# Fitting a minibinder to bacteriophage N4 adsorption protein B

This site on bacteriophage N4 adsorption protein B, from Pirellulaceae, mixes oily helical surfaces with charged side chains and exposed loop backbone. A binder must cover the nonpolar patches without stranding polar groups that would otherwise bond to water. All structures and binding outcomes here are computed, and none has been tested by experiment.

Target sequence, possibly a single domain: MHFGLYLLRKESISGPQFIQAVSRQLETRPQIGSLAIETRRLSMRDVFRILSLQSVTNESFGQLAIQLGVLAESDIRELLTLQTEQTTPLAQVLVDIGAIEPYQLQTELQLFRSAMSEGHLASPGAAYLDVDAIEAAFATFEATA

Starting binder, 93 residues in three helices: MEEKLLEYYSFIRVVIEELKKGYEKKYFLRYLRKNKKEIEEAYKFFKKSKKEIIKELKKEEDPKKIEELAELFLNVMQYTAVAKRFLKIIEKN

Modelled complex:
Amino acid sequence: MHFGLYLLRKESISGPQFIQAVSRQLETRPQIGSLAIETRRLSMRDVFRILSLQSVTNESFGQLAIQLGVLAESDIRELLTLQTEQTTPLAQVLVDIGAIEPYQLQTELQLFRSAMSEGHLASPGAAYLDVDAIEAAFATFEATA
Amino acid sequence: MEEKLLEYYSFIRVVIEELKKGYEKKYFLRYLRKNKKEIEEAYKFFKKSKKEIIKELKKEEDPKKIEELAELFLNVMQYTAVAKRFLKIIEKN
């Protein structure tokens, strides 16, 4: 579940605040597949293999990368760290626009993480896009001749 | 609006699956150009839908409907970005 939707459900932020924050954040987020290629953790061949398998399974890009043995779990954690470092977190955007106070945000993040680990949040709907896999595909396309 | 969104979602997902196949660049570009008009129609529809969702979200007071509209906004925003990216690929090549 998306953290912004969680906050909306709890009425901790408004609809207009949600729109503003999500739109601003999306402009800054790098993709995991692009980072993997840029950091030389995956080749274009590896990305094609992952995307091919993903077309016949419902597994995420990262899960398939681990299953194929082309990335370790530590690689995924490092790539997620890089993605986070290069993306303005939704939490920071919410504070920046004045939608939530920093101390309240810390409390909501704790509650959100607990709810996620307990399985109390809904699964992705039918319109779901695996953005990491899609951006990896774009990066591979752009890199080829 | 919802029925049309699902049709355009399905179409854009097909284009995404073709991208994932890793064809040589010239073959995928040919595929994109062949489907350019439909991609443009989807993109315009997503942009229009996004504006309508923003309007509804600003005036909606029911928390359940606000959440539904917000999730719809997230989905439409993502599809808009993907459709735009395909059109930019056509334009640059």
């Amino acid at each position: 579940m998306h953290f912004g939707l969680y906050l909306l459900r709890k009425e901790s932020i408004s609809g207009p605040q949600f729109i503003q924050a999500v739109s601003r954040q999306l402009e800054t987020r790098p993709q995991i597949g692009s980072l993997a290629i840029e950091t030389r953790r995956l080749s274009m061949r590896d990305v094609f293999r992952i995307l091919s398998l993903q077309s016949v399974t419902n597994e995420s890009f990262g899960q398939l990368a681990i299953q194929l043995g082309v990335l370790a779990e530590s690689d995924i954690r490092e790539l997620l760290t890089l993605q986070t470092e290069q993306t303005t977190p939704l939490a920071q955007v919410l504070v920046d626009i004045g939608a939530i106070e920093p101390y309240q945000l810390q409390t909501e993040l704790q509650l959100f993480r607990s709810a996620m680990s307990e399985g109390h949040l809904a699964s992705p709907g039918a319109a779901y896009l695996d953005v990491d896999a899609i951006e990896a595909a774009f990066a591979t396309f752009e890199a080829t001749a | 609006m919802e029925e049309k969104l699902l049709e355009y979602y399905s179409f854009i997902r097909v284009v995404i699956e073709e991208l994932k196949k890793g064809y040589e660049k010239k073959y995928f570009l040919r595929y994109l150009r062949k489907n350019k008009k439909e991609i443009e129609e989807a993109y315009k529809f997503f942009k229009k839908s996004k504006k309508e969702i923003i309007k509804e979200l600003k005036k909606e007071e029911d928390p359940k409907k606000i959440e539904e509209l917000a999730e719809l906004f997230l989905n439409v925003m993502q599809y808009t970005a993907v459709a735009k990216r395909f059109l930019k690929i056509i334009e640059k090549n």

Each design mutates the incumbent, the best binder so far, and is compared with it. Residues belong to the binder unless marked as the target's.

## The middle of helix 3 and the target's loop

Problem 1. Leu74 in helix 3 packs against target His2, Leu5, Phe18 and Val22, while Lys64 has no steady contact. What does K64E+L74F do?

Solution. It comes out ahead in the prediction and becomes the incumbent. The binder shifts, and Phe74 trades target Val22 for Gly4 and Leu90; Glu64 makes no steady contact. The ring may fill this mostly nonpolar patch better, though the pair cannot establish that.

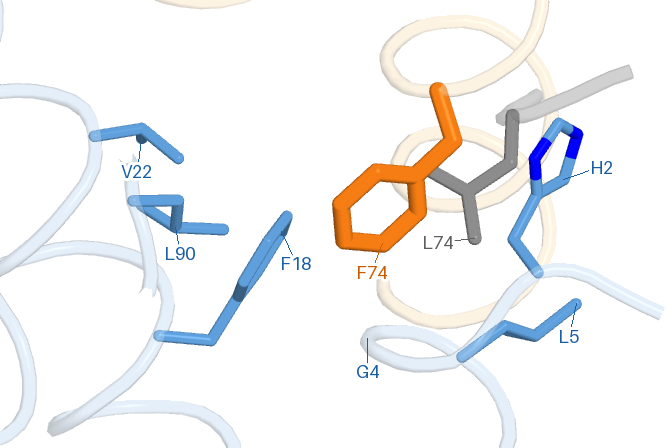
L74F among target His2, Gly4, Leu5, Phe18, Val22 and Leu90, with the old side chain gray, the new one orange and target residues blue. Each close-up shows one of several predicted models, with close polar atoms joined by dashes; only those that persist from model to model count as bonds in the text.

Problem 2. In the shifted pose, Met77 in helix 3 has no steady target contact. How does M77R fare?

Solution. Predicted affinity is higher, and the mutation is kept. Arg77 only grazes target Gln25 and Leu90, too little to explain the gain.

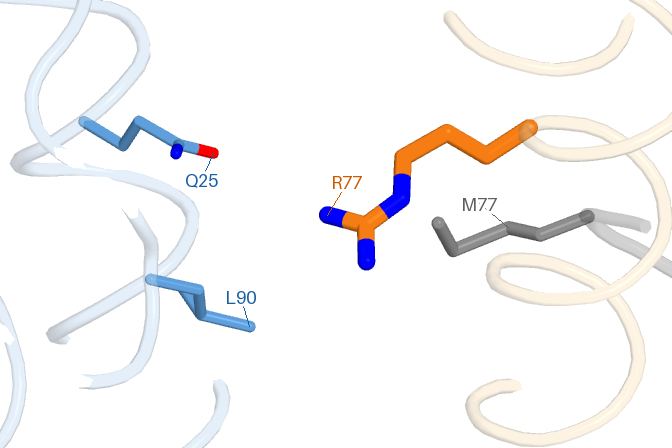
M77R near target Gln25 and Leu90.

Problem 3. Neighbouring Gln78 touches target His2 and Leu129 and hydrogen-bonds to the latter's backbone. What follows from Q78F?

Solution. The design scores far below the incumbent, with no reliable binding pose. A bulky ring without hydrogen-bonding groups may be a poor match for this partly polar spot.

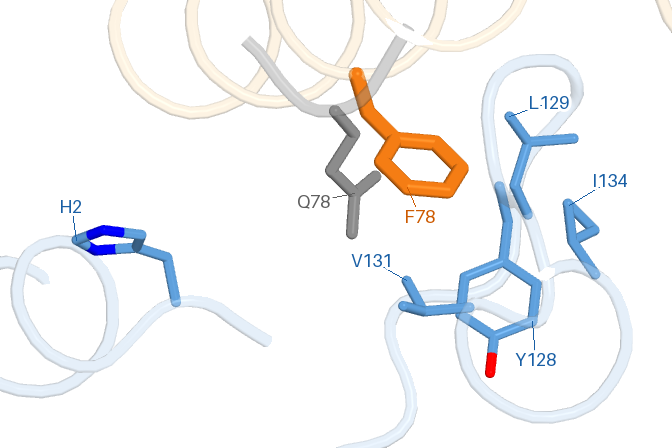
Q78F with target His2, Tyr128, Leu129, Val131 and Ile134.

Problem 4. Arg13 in helix 1 hydrogen-bonds to the backbone of target Ala126. What is the effect of R13L?

Solution. It comes out far behind in the prediction, and the binder cannot be placed with confidence. Leucine's side chain cannot make that bond, but without a pose the cause remains unknown.

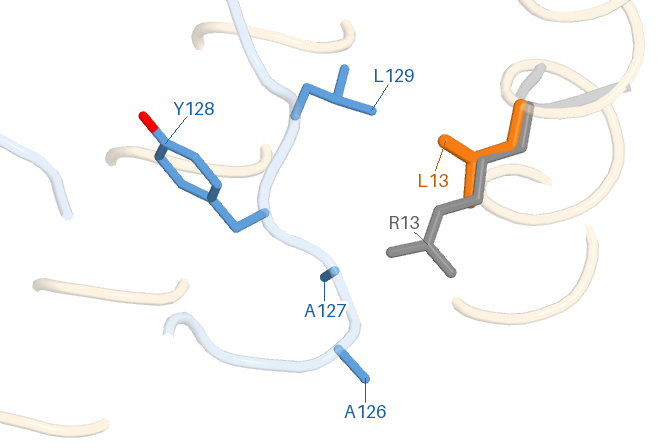
R13L laid onto the incumbent's pose, beside target Ala126, Ala127, Tyr128 and Leu129.

Problem 5. Phe74 contacts target His2, Gly4, Leu5, Phe18 and Leu90. What happens with F74L alone?

Solution. Predicted affinity is lower, so phenylalanine stays. Leucine misses target Gly4 and Leu90, and Ile66 loses its hold on target Gly15 and Ile19. This isolated reversal suggests that the ring's reach matters.

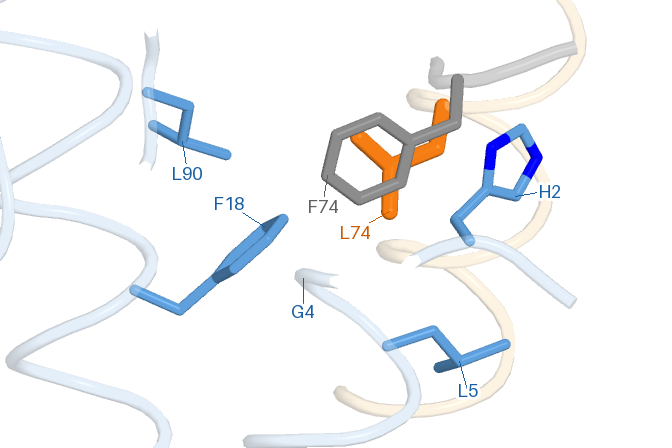
F74L with target His2, Gly4, Leu5, Phe18 and Leu90.

Problem 6. Lys50 in helix 2 has no steady contact, and Gln78 still lies against target His2 and Leu129. Where does K50Y+Q78D land?

Solution. It scores above the incumbent, and both mutations carry forward. Asp78 hydrogen-bonds to target His2 and touches Val131, while Tyr50 finds no steady partner. A short carboxylate plausibly suits the histidine, but neither mutation can take sole credit.

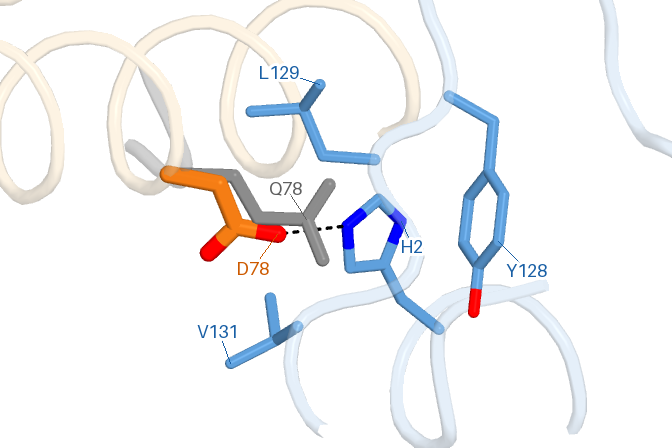
Q78D with target His2, Tyr128, Leu129 and Val131.

## Packing along helices 1 and 3

Problem 7. Leu19 in helix 1 rests on target Ala137, Phe138 and Phe141. What does L19F change?

Solution. The prediction is essentially level, and leucine stays. Phe19 touches the same residues, so either nonpolar side chain appears able to cover this patch.

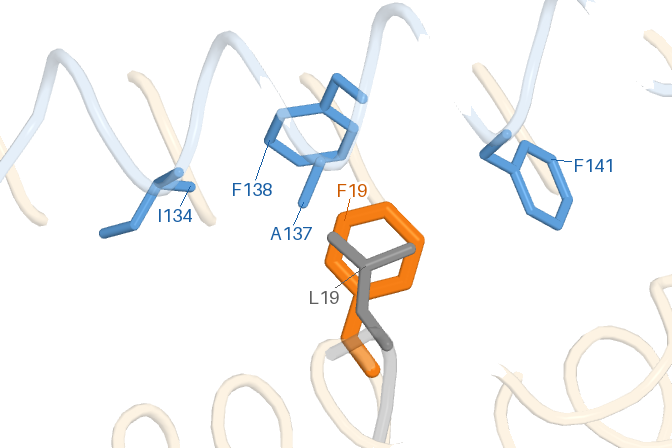
L19F with target Ile134, Ala137, Phe138 and Phe141.

Problem 8. Leu87, late in helix 3, leans on target Arg77. How does L87I compare?

Solution. Predicted affinity is about the same, and the incumbent stands. Isoleucine keeps the contact, suggesting that the position of the branch matters little here.

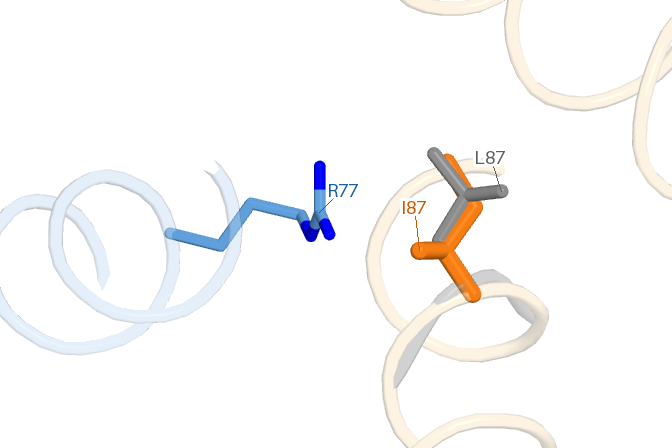
L87I beside target Arg77.

Problem 9. Ala70 in helix 3 sits against target Phe18. What comes of A70G?

Solution. It comes out behind in the prediction. Glycine only brushes target Leu5 and Phe18, and the salt bridge from Glu67 to target Arg9 disappears. Removing the methyl group probably loosens packing, and glycine also tends to destabilize helices.

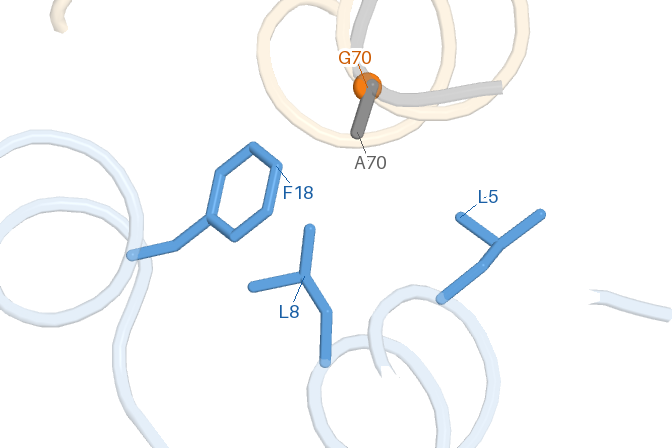
A70G with target Leu5, Leu8 and Phe18.

Problem 10. Leu19 covers target Ala137, Phe138 and Phe141, and Ala70 meets target Phe18. What about L19F+A70G together?

Solution. Predicted affinity is much lower. Phe19 keeps leucine's partners, but Gly70 hardly reaches target Phe18, Phe73 loses that ring, and the Glu67 salt bridge breaks again. The drop exceeds that for A70G alone, so Phe19 may be less tolerable once packing elsewhere loosens.

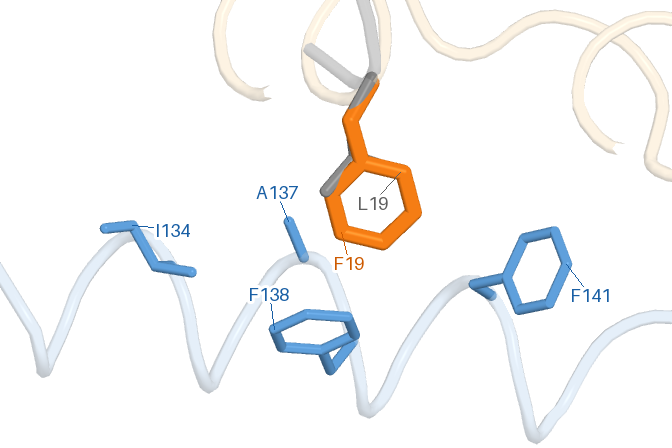
L19F with target Ile134, Ala137, Phe138 and Phe141.

Problem 11. Leu19 lies on that same patch, while Phe74 spans target His2, Gly4, Leu5, Phe18 and Leu90. What does L19F+F74L give?

Solution. The pair scores far below the incumbent. The pose shifts, and Leu74 gains target Val22 but loses Gly4 and Leu90; Phe19 retains its position's contacts. Since L19F alone is neutral, the missing ring at 74 is the likelier cause, though the mutations may interact.

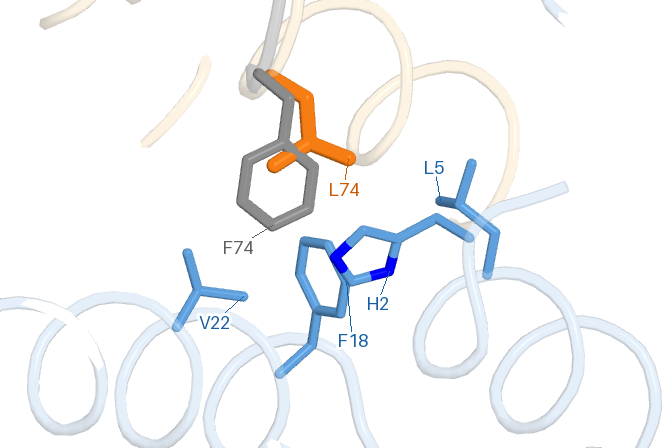
F74L with target His2, Leu5, Phe18 and Val22, the old binder laid onto the new pose.

## Polar and aromatic contacts across the interface

Problem 12. Arg85 in helix 3 forms a salt bridge with target Glu135 and packs on Phe138. What is the result of R85F?

Solution. Predicted affinity is lower. Phe85 still meets target Phe138 but cannot pair with the glutamate, and several contacts elsewhere vanish. Arginine probably fits because it offers both a hydrocarbon stem and a positive tip.

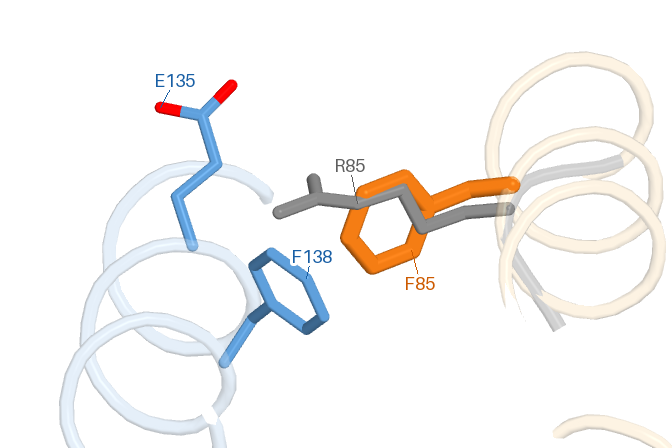
R85F with target Glu135 and Phe138.

Problem 13. Phe74 still touches target His2, Gly4, Leu5, Phe18 and Leu90. How does F74L fare now that Tyr50 and Asp78 are present?

Solution. It comes out far behind in the prediction. Leucine again misses target Gly4 and Leu90, and Lys84 loses target Arg77 and Thr81. The ring may help seat the whole of helix 3.

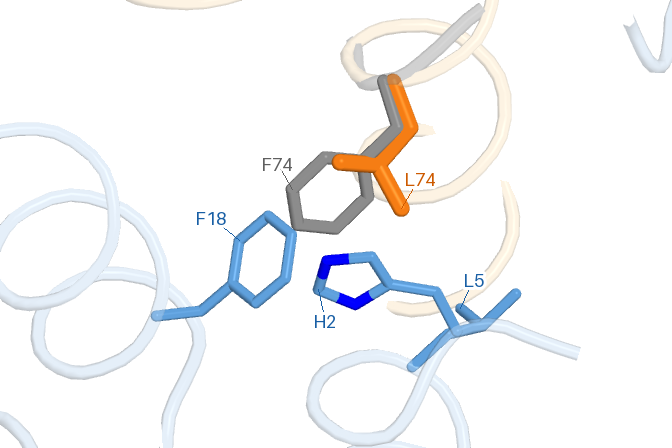
F74L with target His2, Leu5 and Phe18, the old binder laid onto the new pose.

Problem 14. Arg13 still bonds to the backbone of target Ala126. What does R13V do?

Solution. It scores about level with the incumbent, which stays. Valine just skims target Leu129, and both the backbone bond and the Glu67 salt bridge are gone, so neither seems essential. The result for R13L may therefore reflect leucine's shape or the earlier sequence background.

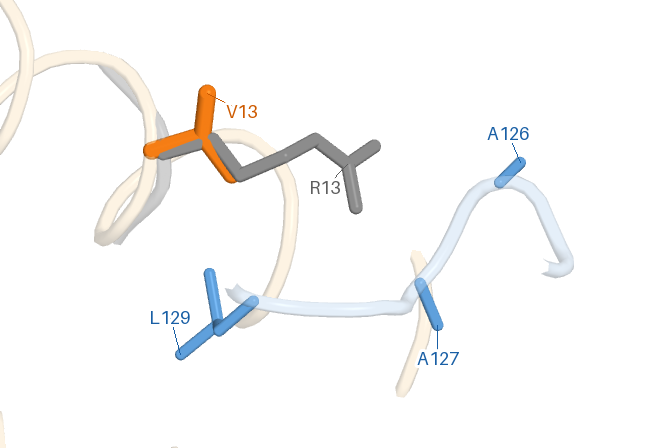
R13V near target Ala126, Ala127 and Leu129.

Problem 15. Phe28 in helix 2 touches target Phe141. Tyr79 in helix 3 packs on target Ala127 and Leu129 and hydrogen-bonds to the Ala127 backbone. What happens with F28L+Y79G?

Solution. Predicted affinity is far lower. Leu28 still reaches target Phe141, whereas Gly79 loses the bond and keeps only a faint touch on target Leu129. Losing the tyrosine is the likelier cause, but neither mutation is tested alone.

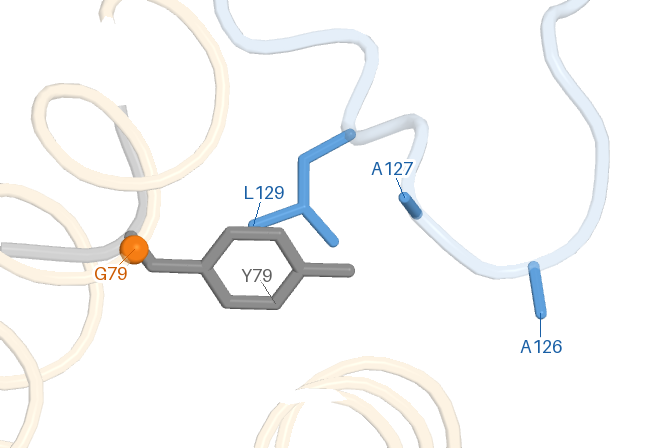
Y79G with target Ala126, Ala127 and Leu129.

Problem 16. Tyr43 in helix 2 lies against target Arg77, and Asp78 bonds to target His2 and touches Val131. How does Y43I+D78L compare?

Solution. It scores below the incumbent. Ile43 has no steady contact, and Leu78 packs on target His2, Leu129 and Val131 without a hydrogen bond. This fits a polar preference at 78, although losing Tyr43 could also be responsible.

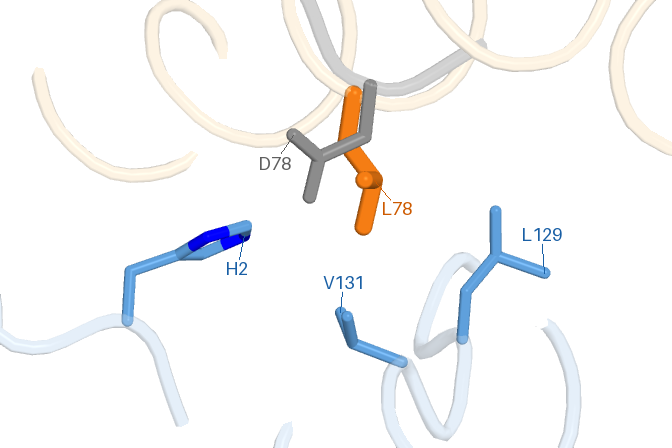
D78L with target His2, Leu129 and Val131.

## The whole interface

The best binder is design 6, which carries K50Y+K64E+L74F+M77R+Q78D. It comes out far ahead of the start in the prediction, with a confidently modelled interface.

Final sequence: MEEKLLEYYSFIRVVIEELKKGYEKKYFLRYLRKNKKEIEEAYKFFKKSYKEIIKELKKEEDPEKIEELAELFFNVRDYTAVAKRFLKIIEKN

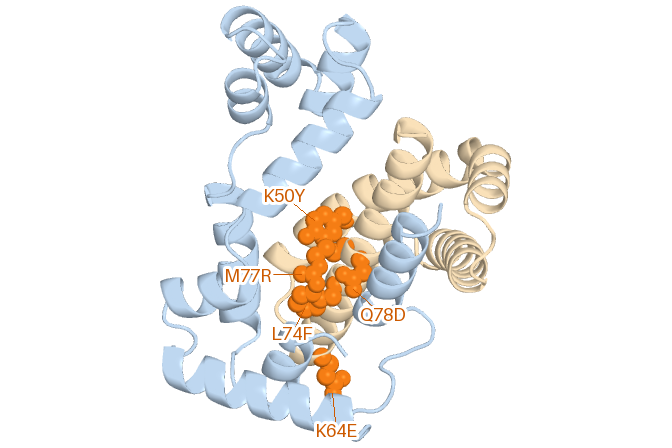
The final complex, with the target pale blue, the binder pale orange and side chains that differ from the start as orange spheres.

The predictions favor a nonpolar core on helix 3, with phenylalanine at 74 reaching from target Leu5 and Phe18 to Gly4 and Leu90, and alanine at 70 against target Phe18. A second nonpolar cluster, including Leu19, Phe28, Phe86 and Ile89, covers target Phe138 and Phe141. Phenylalanine at 19, valine at 13 and isoleucine at 87 are each tolerated alone.

Around these patches, the predictions favor arginine at 85 for target Glu135 and, for unclear reasons, arginine over methionine at 77. Paired mutations point less firmly to a small polar residue at 78 for target His2 and to tyrosine at 79 for the target's loop backbone.

They weigh against shrinking 74 to leucine, placing glycine at 70 or probably 79, using leucine at 13, and putting phenylalanine in place of the polar residues at 78 and 85.